Student: The target is a DUF3253 domain-containing protein from Roseovarius sp., with this sequence: MARYLWAMSVTRERIAEEVVRLCEARGPGKTVCPSEVARALEAGEAAWRALMPEVREVAVALAREGRIAVYRKGRVVSDPEAGGPIRLGLPRG

The starting minibinder is: QISKKEALEILDKLADIVKKVFKPGSKEQKKFLKKIEKTRKKVEKAKNVDKYKDDLLDLLEVIGEPPSDKQSKEIQDFTDDSLDAVR

How does it sit on the target?

Tutor: All structures and binding outcomes here are computed predictions, not measurements. The binder uses helices 3 and 4 and the loop between them. On helix 3, L57, D58 and E61 gather around the target's K73. On helix 4, Q76 hydrogen-bonds to the target's R26, C33 and R87, while D77 and D80 form salt bridges to its R26, and D80 also to its R87. We compare each candidate with the template, the best design so far.

Student: What does D to E at position 77 do?

Tutor: It underperforms in silico. The binder's D77 pairs with the target's R26, and with glutamate the model finds no reliable placement. The charge is unchanged, so side-chain length may matter here.

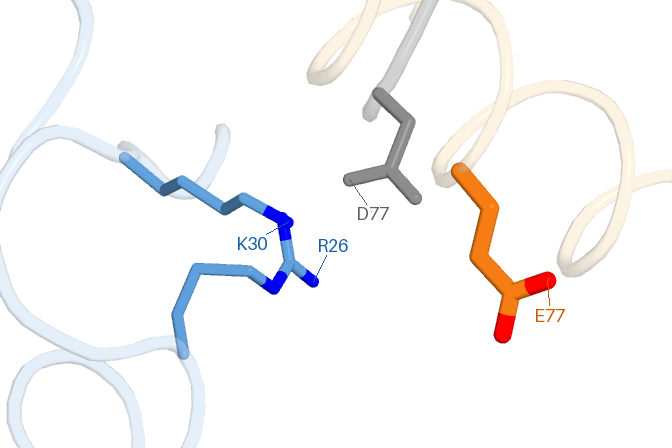
D to E at position 77 beside the target's R26 and K30, with the old side chain gray, the new one orange and target residues blue. Only one of the repeated predictions is pictured each time, with dashes for its possible hydrogen bonds; the text goes by what most predictions agree on, which may be fewer bonds.

Student: And D to Y at position 58 with S to K at position 68?

Tutor: The pair underperforms in silico. Tyrosine removes the charge that pairs with the target's K73, and lysine replaces a loop serine with no stable partner. The docking becomes uncertain, and we cannot tell which substitution is responsible.

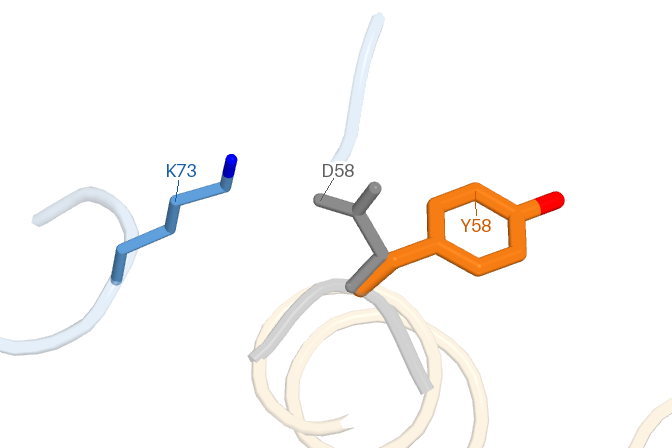
D to Y at position 58 near the target's K73, with the variant overlaid on the earlier pose.

Student: How about E to W at position 61 and P to D at position 66?

Tutor: This also underperforms in silico. The binder's E61 lies against the target's R72, K73 and P85 and hydrogen-bonds to the K73 backbone, while P66 grazes the target's R39. No dependable complex emerges. A bulky ring or a looser loop could be the cause.

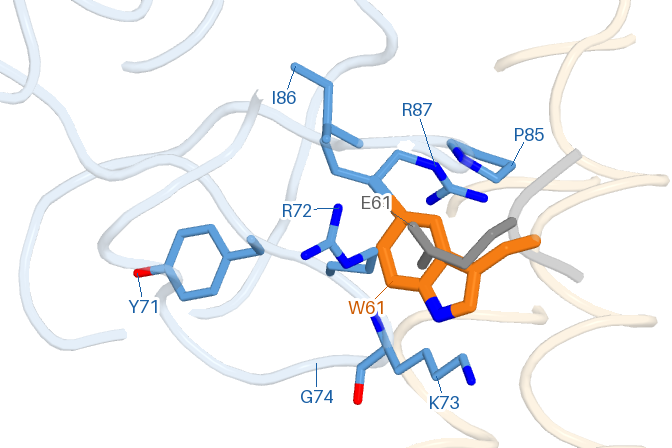
E to W at position 61 among the target's R72, K73, P85 and R87.

Student: What about S to K at position 72?

Tutor: In silico, it underperforms the template. This helix 4 serine has no lasting target contact, and the lysine variant has no trustworthy pose, so contacts offer no explanation.

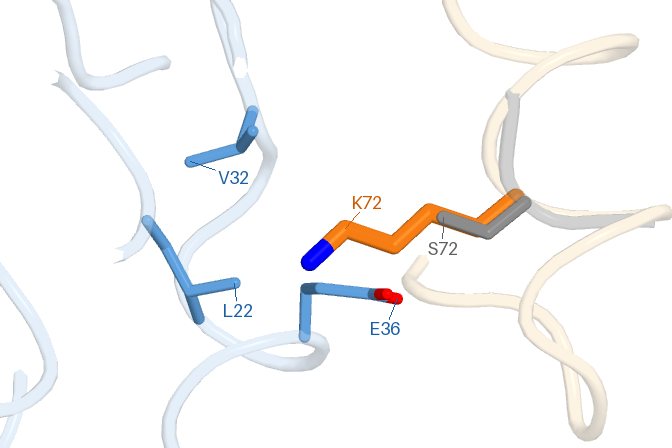
S to K at position 72, overlaid on the earlier pose, with the target's L22, V32 and E36.

Student: Suppose we combine E to D at position 61, Q to N at position 76 and T to V at position 79.

Tutor: That candidate outperforms in silico and becomes the template. D61 keeps the hydrogen bond to the target's K73 backbone. N76 gives up the target's V32 and C33, keeps R26 and R87, and adds a hydrogen bond to E36. V79 rests against the target's R87, as threonine does, and the binder's D54 gains a salt bridge to K73. Shorter polar side chains may fit better, but the credit is shared.

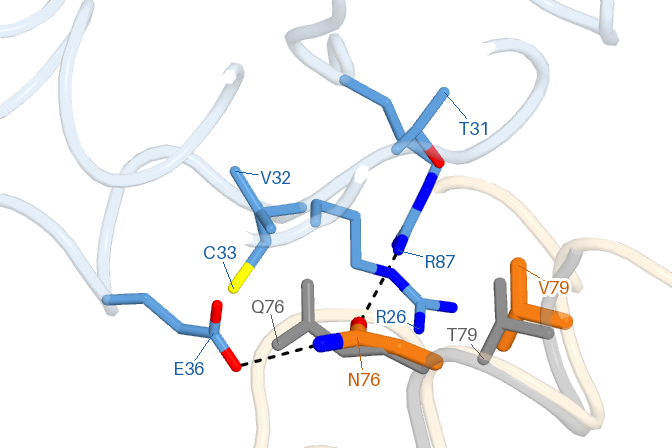
Q to N at position 76 and T to V at position 79, with the target's R26, C33, E36 and R87.

Student: What follows from D to E at position 77, D to G at position 80 and L to R at position 83?

Tutor: They underperform by a wide margin in silico. In the template, D77 pairs with the target's R26 and K30, D80 engages its R26 and T31, and L83 lies against its K73. The candidate has no credible docking. Removing an acid and adding arginine probably suits this positive surface poorly.

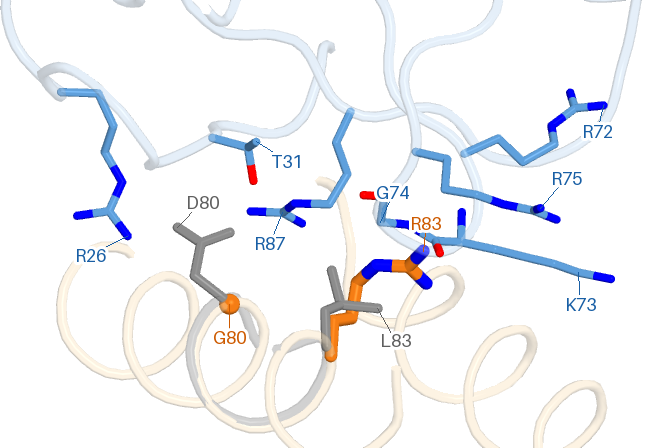
D to G at position 80 and L to R at position 83, overlaid on the earlier pose, with the target's R26, T31, K73 and R87.

Student: And N to V at position 76?

Tutor: Valine underperforms in silico. Asparagine hydrogen-bonds to the target's R26, E36 and R87, whereas valine only brushes them. An amide can both donate and accept hydrogen bonds, which likely suits a site flanked by opposite charges.

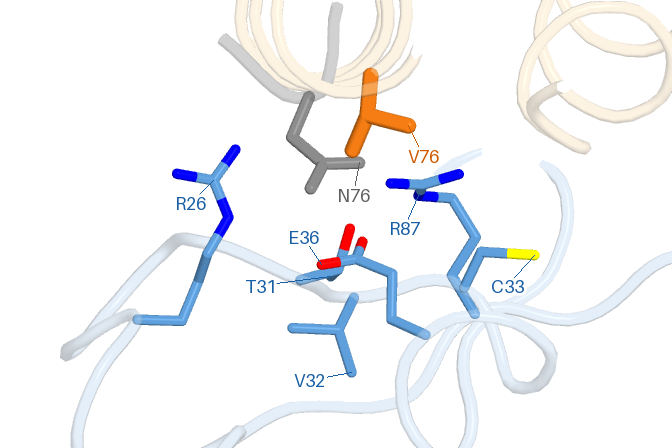
N to V at position 76 amid the target's R26, E36 and R87.

Student: How do P to F at position 66 and D to E at position 80 fare?

Tutor: In silico, they underperform severely. The backbone of P66 hydrogen-bonds to the target's R39, and D80 holds its R26 and T31. The variant cannot be placed with confidence. Glutamate may overreach, though the loop substitution could equally be responsible.

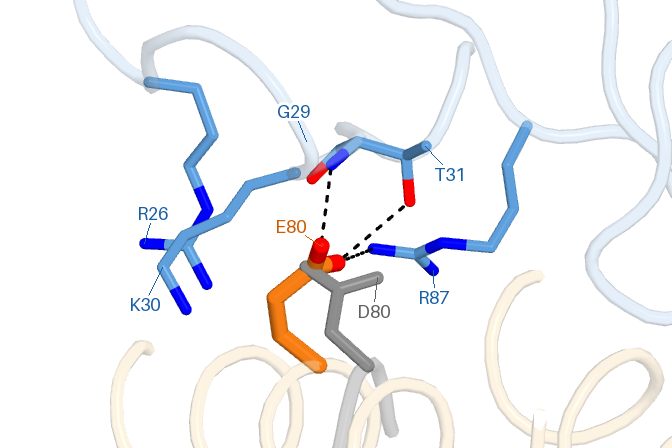
D to E at position 80 near the target's R26, K30, T31 and R87.

Student: What about E to M at position 65, P to H at position 67 and S to D at position 72?

Tutor: The candidate roughly ties in silico, so the template stays. M65 loses contact with the target's C33 and skims S35, while H67 gains hydrogen bonding to its R39. D72 pairs with R39 too, but trades serine's hydrogen bond to the target's E36 for a close approach of like charges. Gains and losses may cancel.

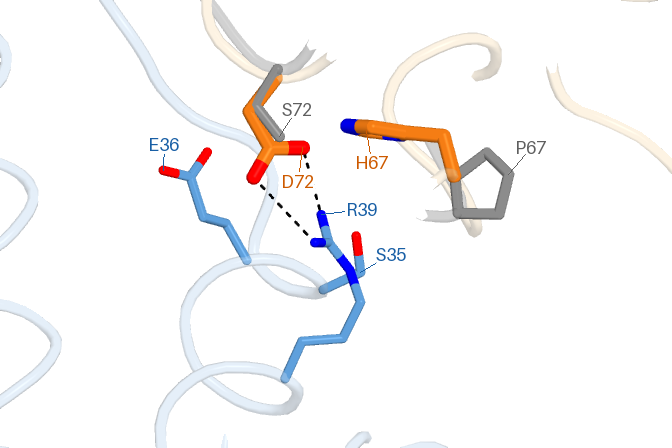
S to D at position 72 and P to H at position 67, with the target's S35, E36 and R39.

Student: And G to M at position 64 with N to K at position 76?

Tutor: Together they underperform heavily in silico. The G64 backbone and N76 both hydrogen-bond to the target's R87 in the template, and the variant has no clear binding arrangement. Methionine may crowd the site, or lysine may repel the target's arginines.

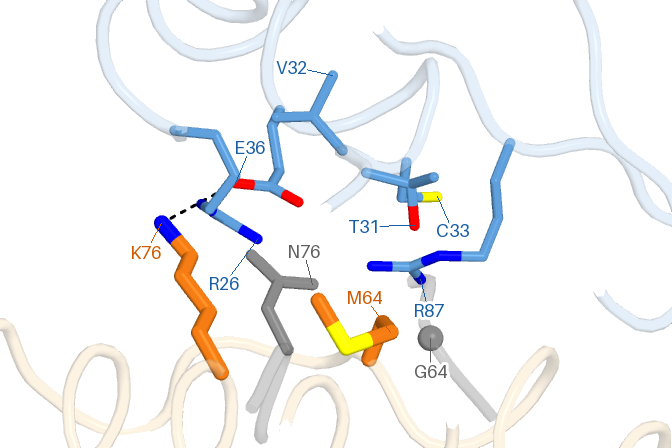
N to K at position 76 and G to M at position 64, with the target's R26, E36 and R87.

Student: What does D to Y at position 58 do alone?

Tutor: It outperforms in silico and is carried forward. The salt bridge to the target's K73 gives way to contact with its P85, and the binder's E28 gains a salt bridge to the target's R49. Aromatic rings often sit well against proline. The earlier tyrosine candidate has another template and a second substitution, either of which might explain the difference.

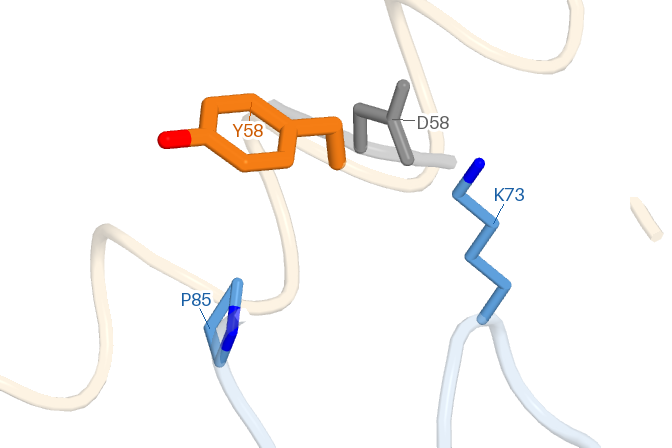
D to Y at position 58 beside the target's K73 and P85.

Student: And L to M at position 14?

Tutor: Methionine outperforms in silico and joins the template. Neither side chain at this helix 1 position makes steady contact with the target. The binder's G64 backbone regains its hydrogen bond to the target's R87, absent in the preceding template, so the effect may be indirect.

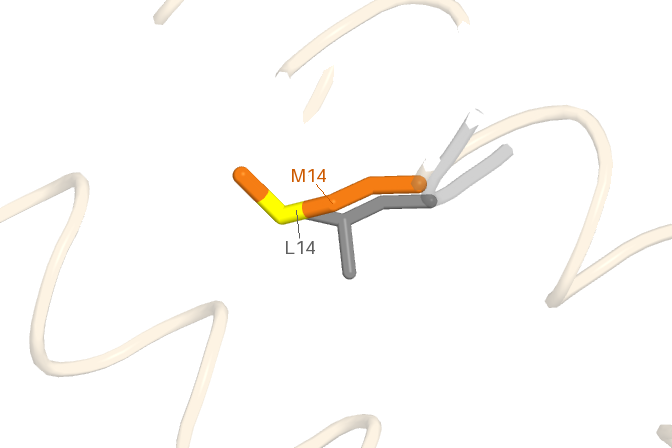
L to M at position 14, with no target residue near enough to draw.

Student: How does S to K at position 72 behave on this template?

Tutor: It underperforms sharply in silico. Serine grazes the target's R39, while lysine only grazes its E36, forming no salt bridge. The binder's D54 also loses its pairing with the target's K73, which may contribute.

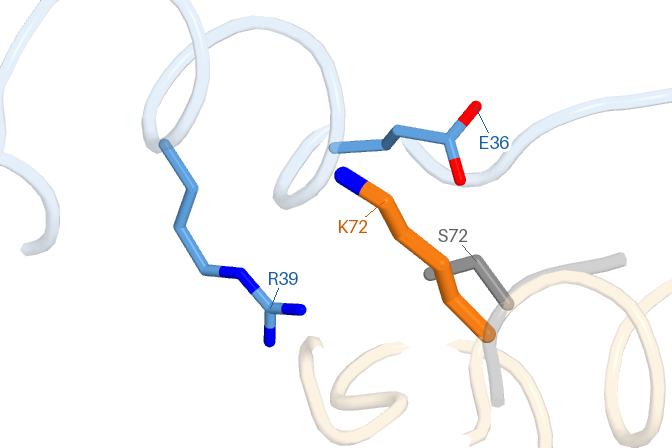
S to K at position 72 with the target's E36 and R39.

Student: What of P to K at position 24 with P to V at position 67?

Tutor: This candidate underperforms in silico. Position 24 has no stable target contact either way, and V67 brushes the target's R39 just as proline does. The G64 hydrogen bond to the target's R87 disappears, perhaps because the binder's loops shift.

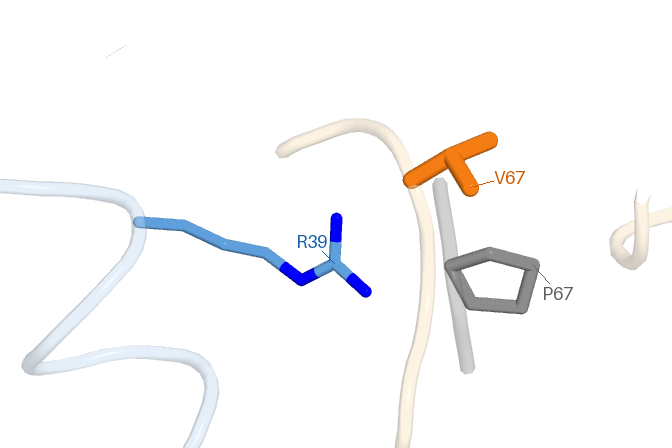
P to V at position 67 near the target's R39.

Student: And T to V at position 39, P to V at position 67 and S to K at position 72?

Tutor: The trio underperforms in silico. The binder's position 39 stays out of the interface. The backbones of V67 and E65 gain hydrogen bonds to the target's R39, E65 also reaches S35, and K72 leans on E36 without a salt bridge. But G64 again loses the target's R87. New contacts alone do not guarantee a better prediction.

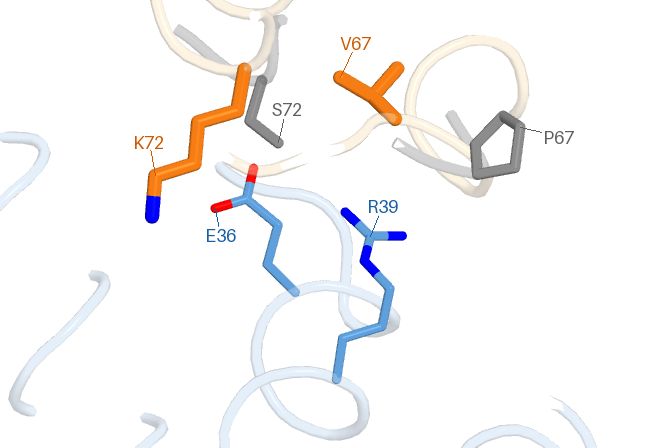
P to V at position 67 and S to K at position 72, with the target's E36 and R39.

Student: What about P to V at position 67 by itself?

Tutor: Alone, it underperforms in silico. The light touch on the target's R39 fades, and the binder's E28 nears the target's like-charged E45. The binder's D54, G64 and P66 lose their bonds to the target's K73, R87 and R39, respectively. Proline may help shape the loop, although the histidine combination tolerates its loss.

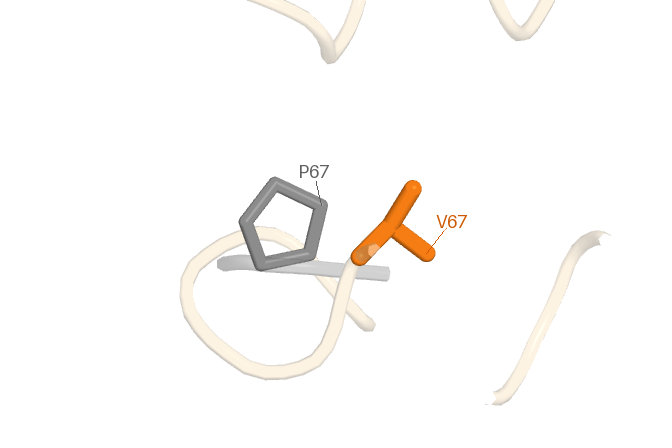
P to V at position 67, with no target residue within drawing range.

Student: How about K to N at position 45 and Q to L at position 71?

Tutor: They outperform in silico, and both enter the template. Neither position, in helix 2 or the loop before helix 4, contacts the target consistently before or after. The contacts leave this gain unexplained.

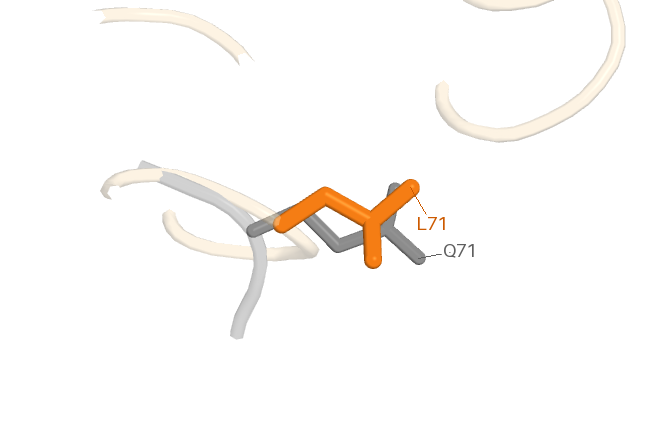
Q to L at position 71, with no target residue close enough to show.

Student: And S to K at position 72 in this background?

Tutor: Here it outperforms in silico and is kept. Serine has no steady partner, whereas lysine lies against the target's E36 and forms a salt bridge. None of the earlier lysine 72 candidates shows that bridge, so the benefit seems to depend on the rest of the binder positioning it.

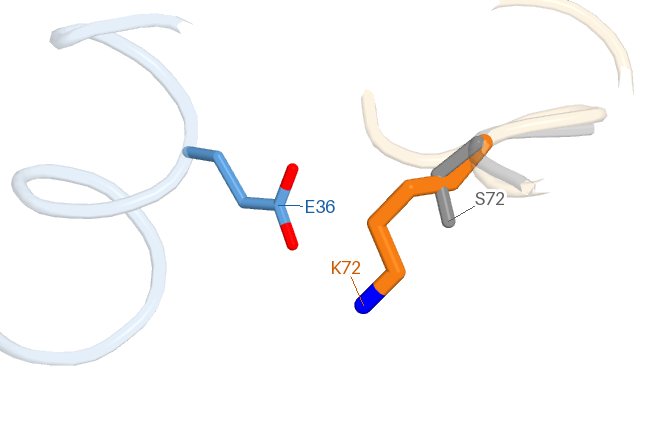
S to K at position 72 beside the target's E36.

Student: What does P to N at position 67 do?

Tutor: Asparagine underperforms greatly in silico. Proline lightly touches the target's R39, W48 and R49, and asparagine only R39. The binder's G64 loses the target's R87, and E65 loses its S35. As with valine, a change in loop shape is a plausible cause.

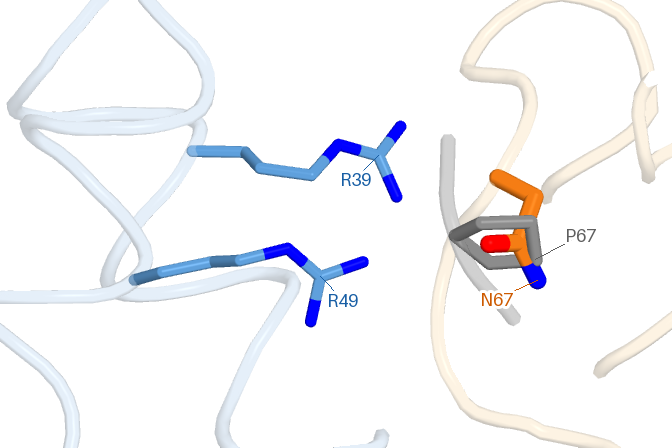
P to N at position 67 with the target's R39 and R49.

Student: Which design is best overall?

Tutor: The template carrying M14, N45, Y58, D61, L71, K72, N76 and V79. It far outperforms the start in silico, with a confidently predicted interface. Its sequence is: QISKKEALEILDKMADIVKKVFKPGSKEQKKFLKKIEKTRKKVENAKNVDKYKDDLLYLLDVIGEPPSDKLKKEINDFVDDSLDAVR

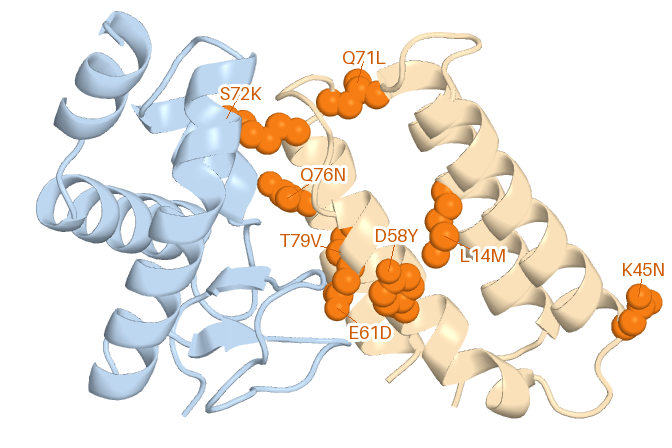
The whole final complex, with the target pale blue, the binder pale orange and side chains that differ from the start as orange spheres.

Student: So what does this target want from a binder?

Tutor: The predictions favor short acids facing its positive surface: D77 and D80 at the target's R26, with D80 also holding T31 and R87. They favor a small amide at 76, between the target's R26, E36 and R87, with V79 alongside. Around the target's K73 and P85, the favored design places D54 and D61 for polar bonds, and L57, Y58 and L83 for packing. Lysine at 72 is favored only where it pairs with the target's E36.

The predictions also favor keeping G64, P66 and P67, along with the backbone hydrogen bonds from 64 and 66 to the target's R87 and R39. They disfavor lengthening D77, valine at 76, and valine or asparagine at 67. Bulk at 61, 64 or 66, replacing D80, and positive charge at 76 or 83 also look risky, though that evidence comes only from combined substitutions.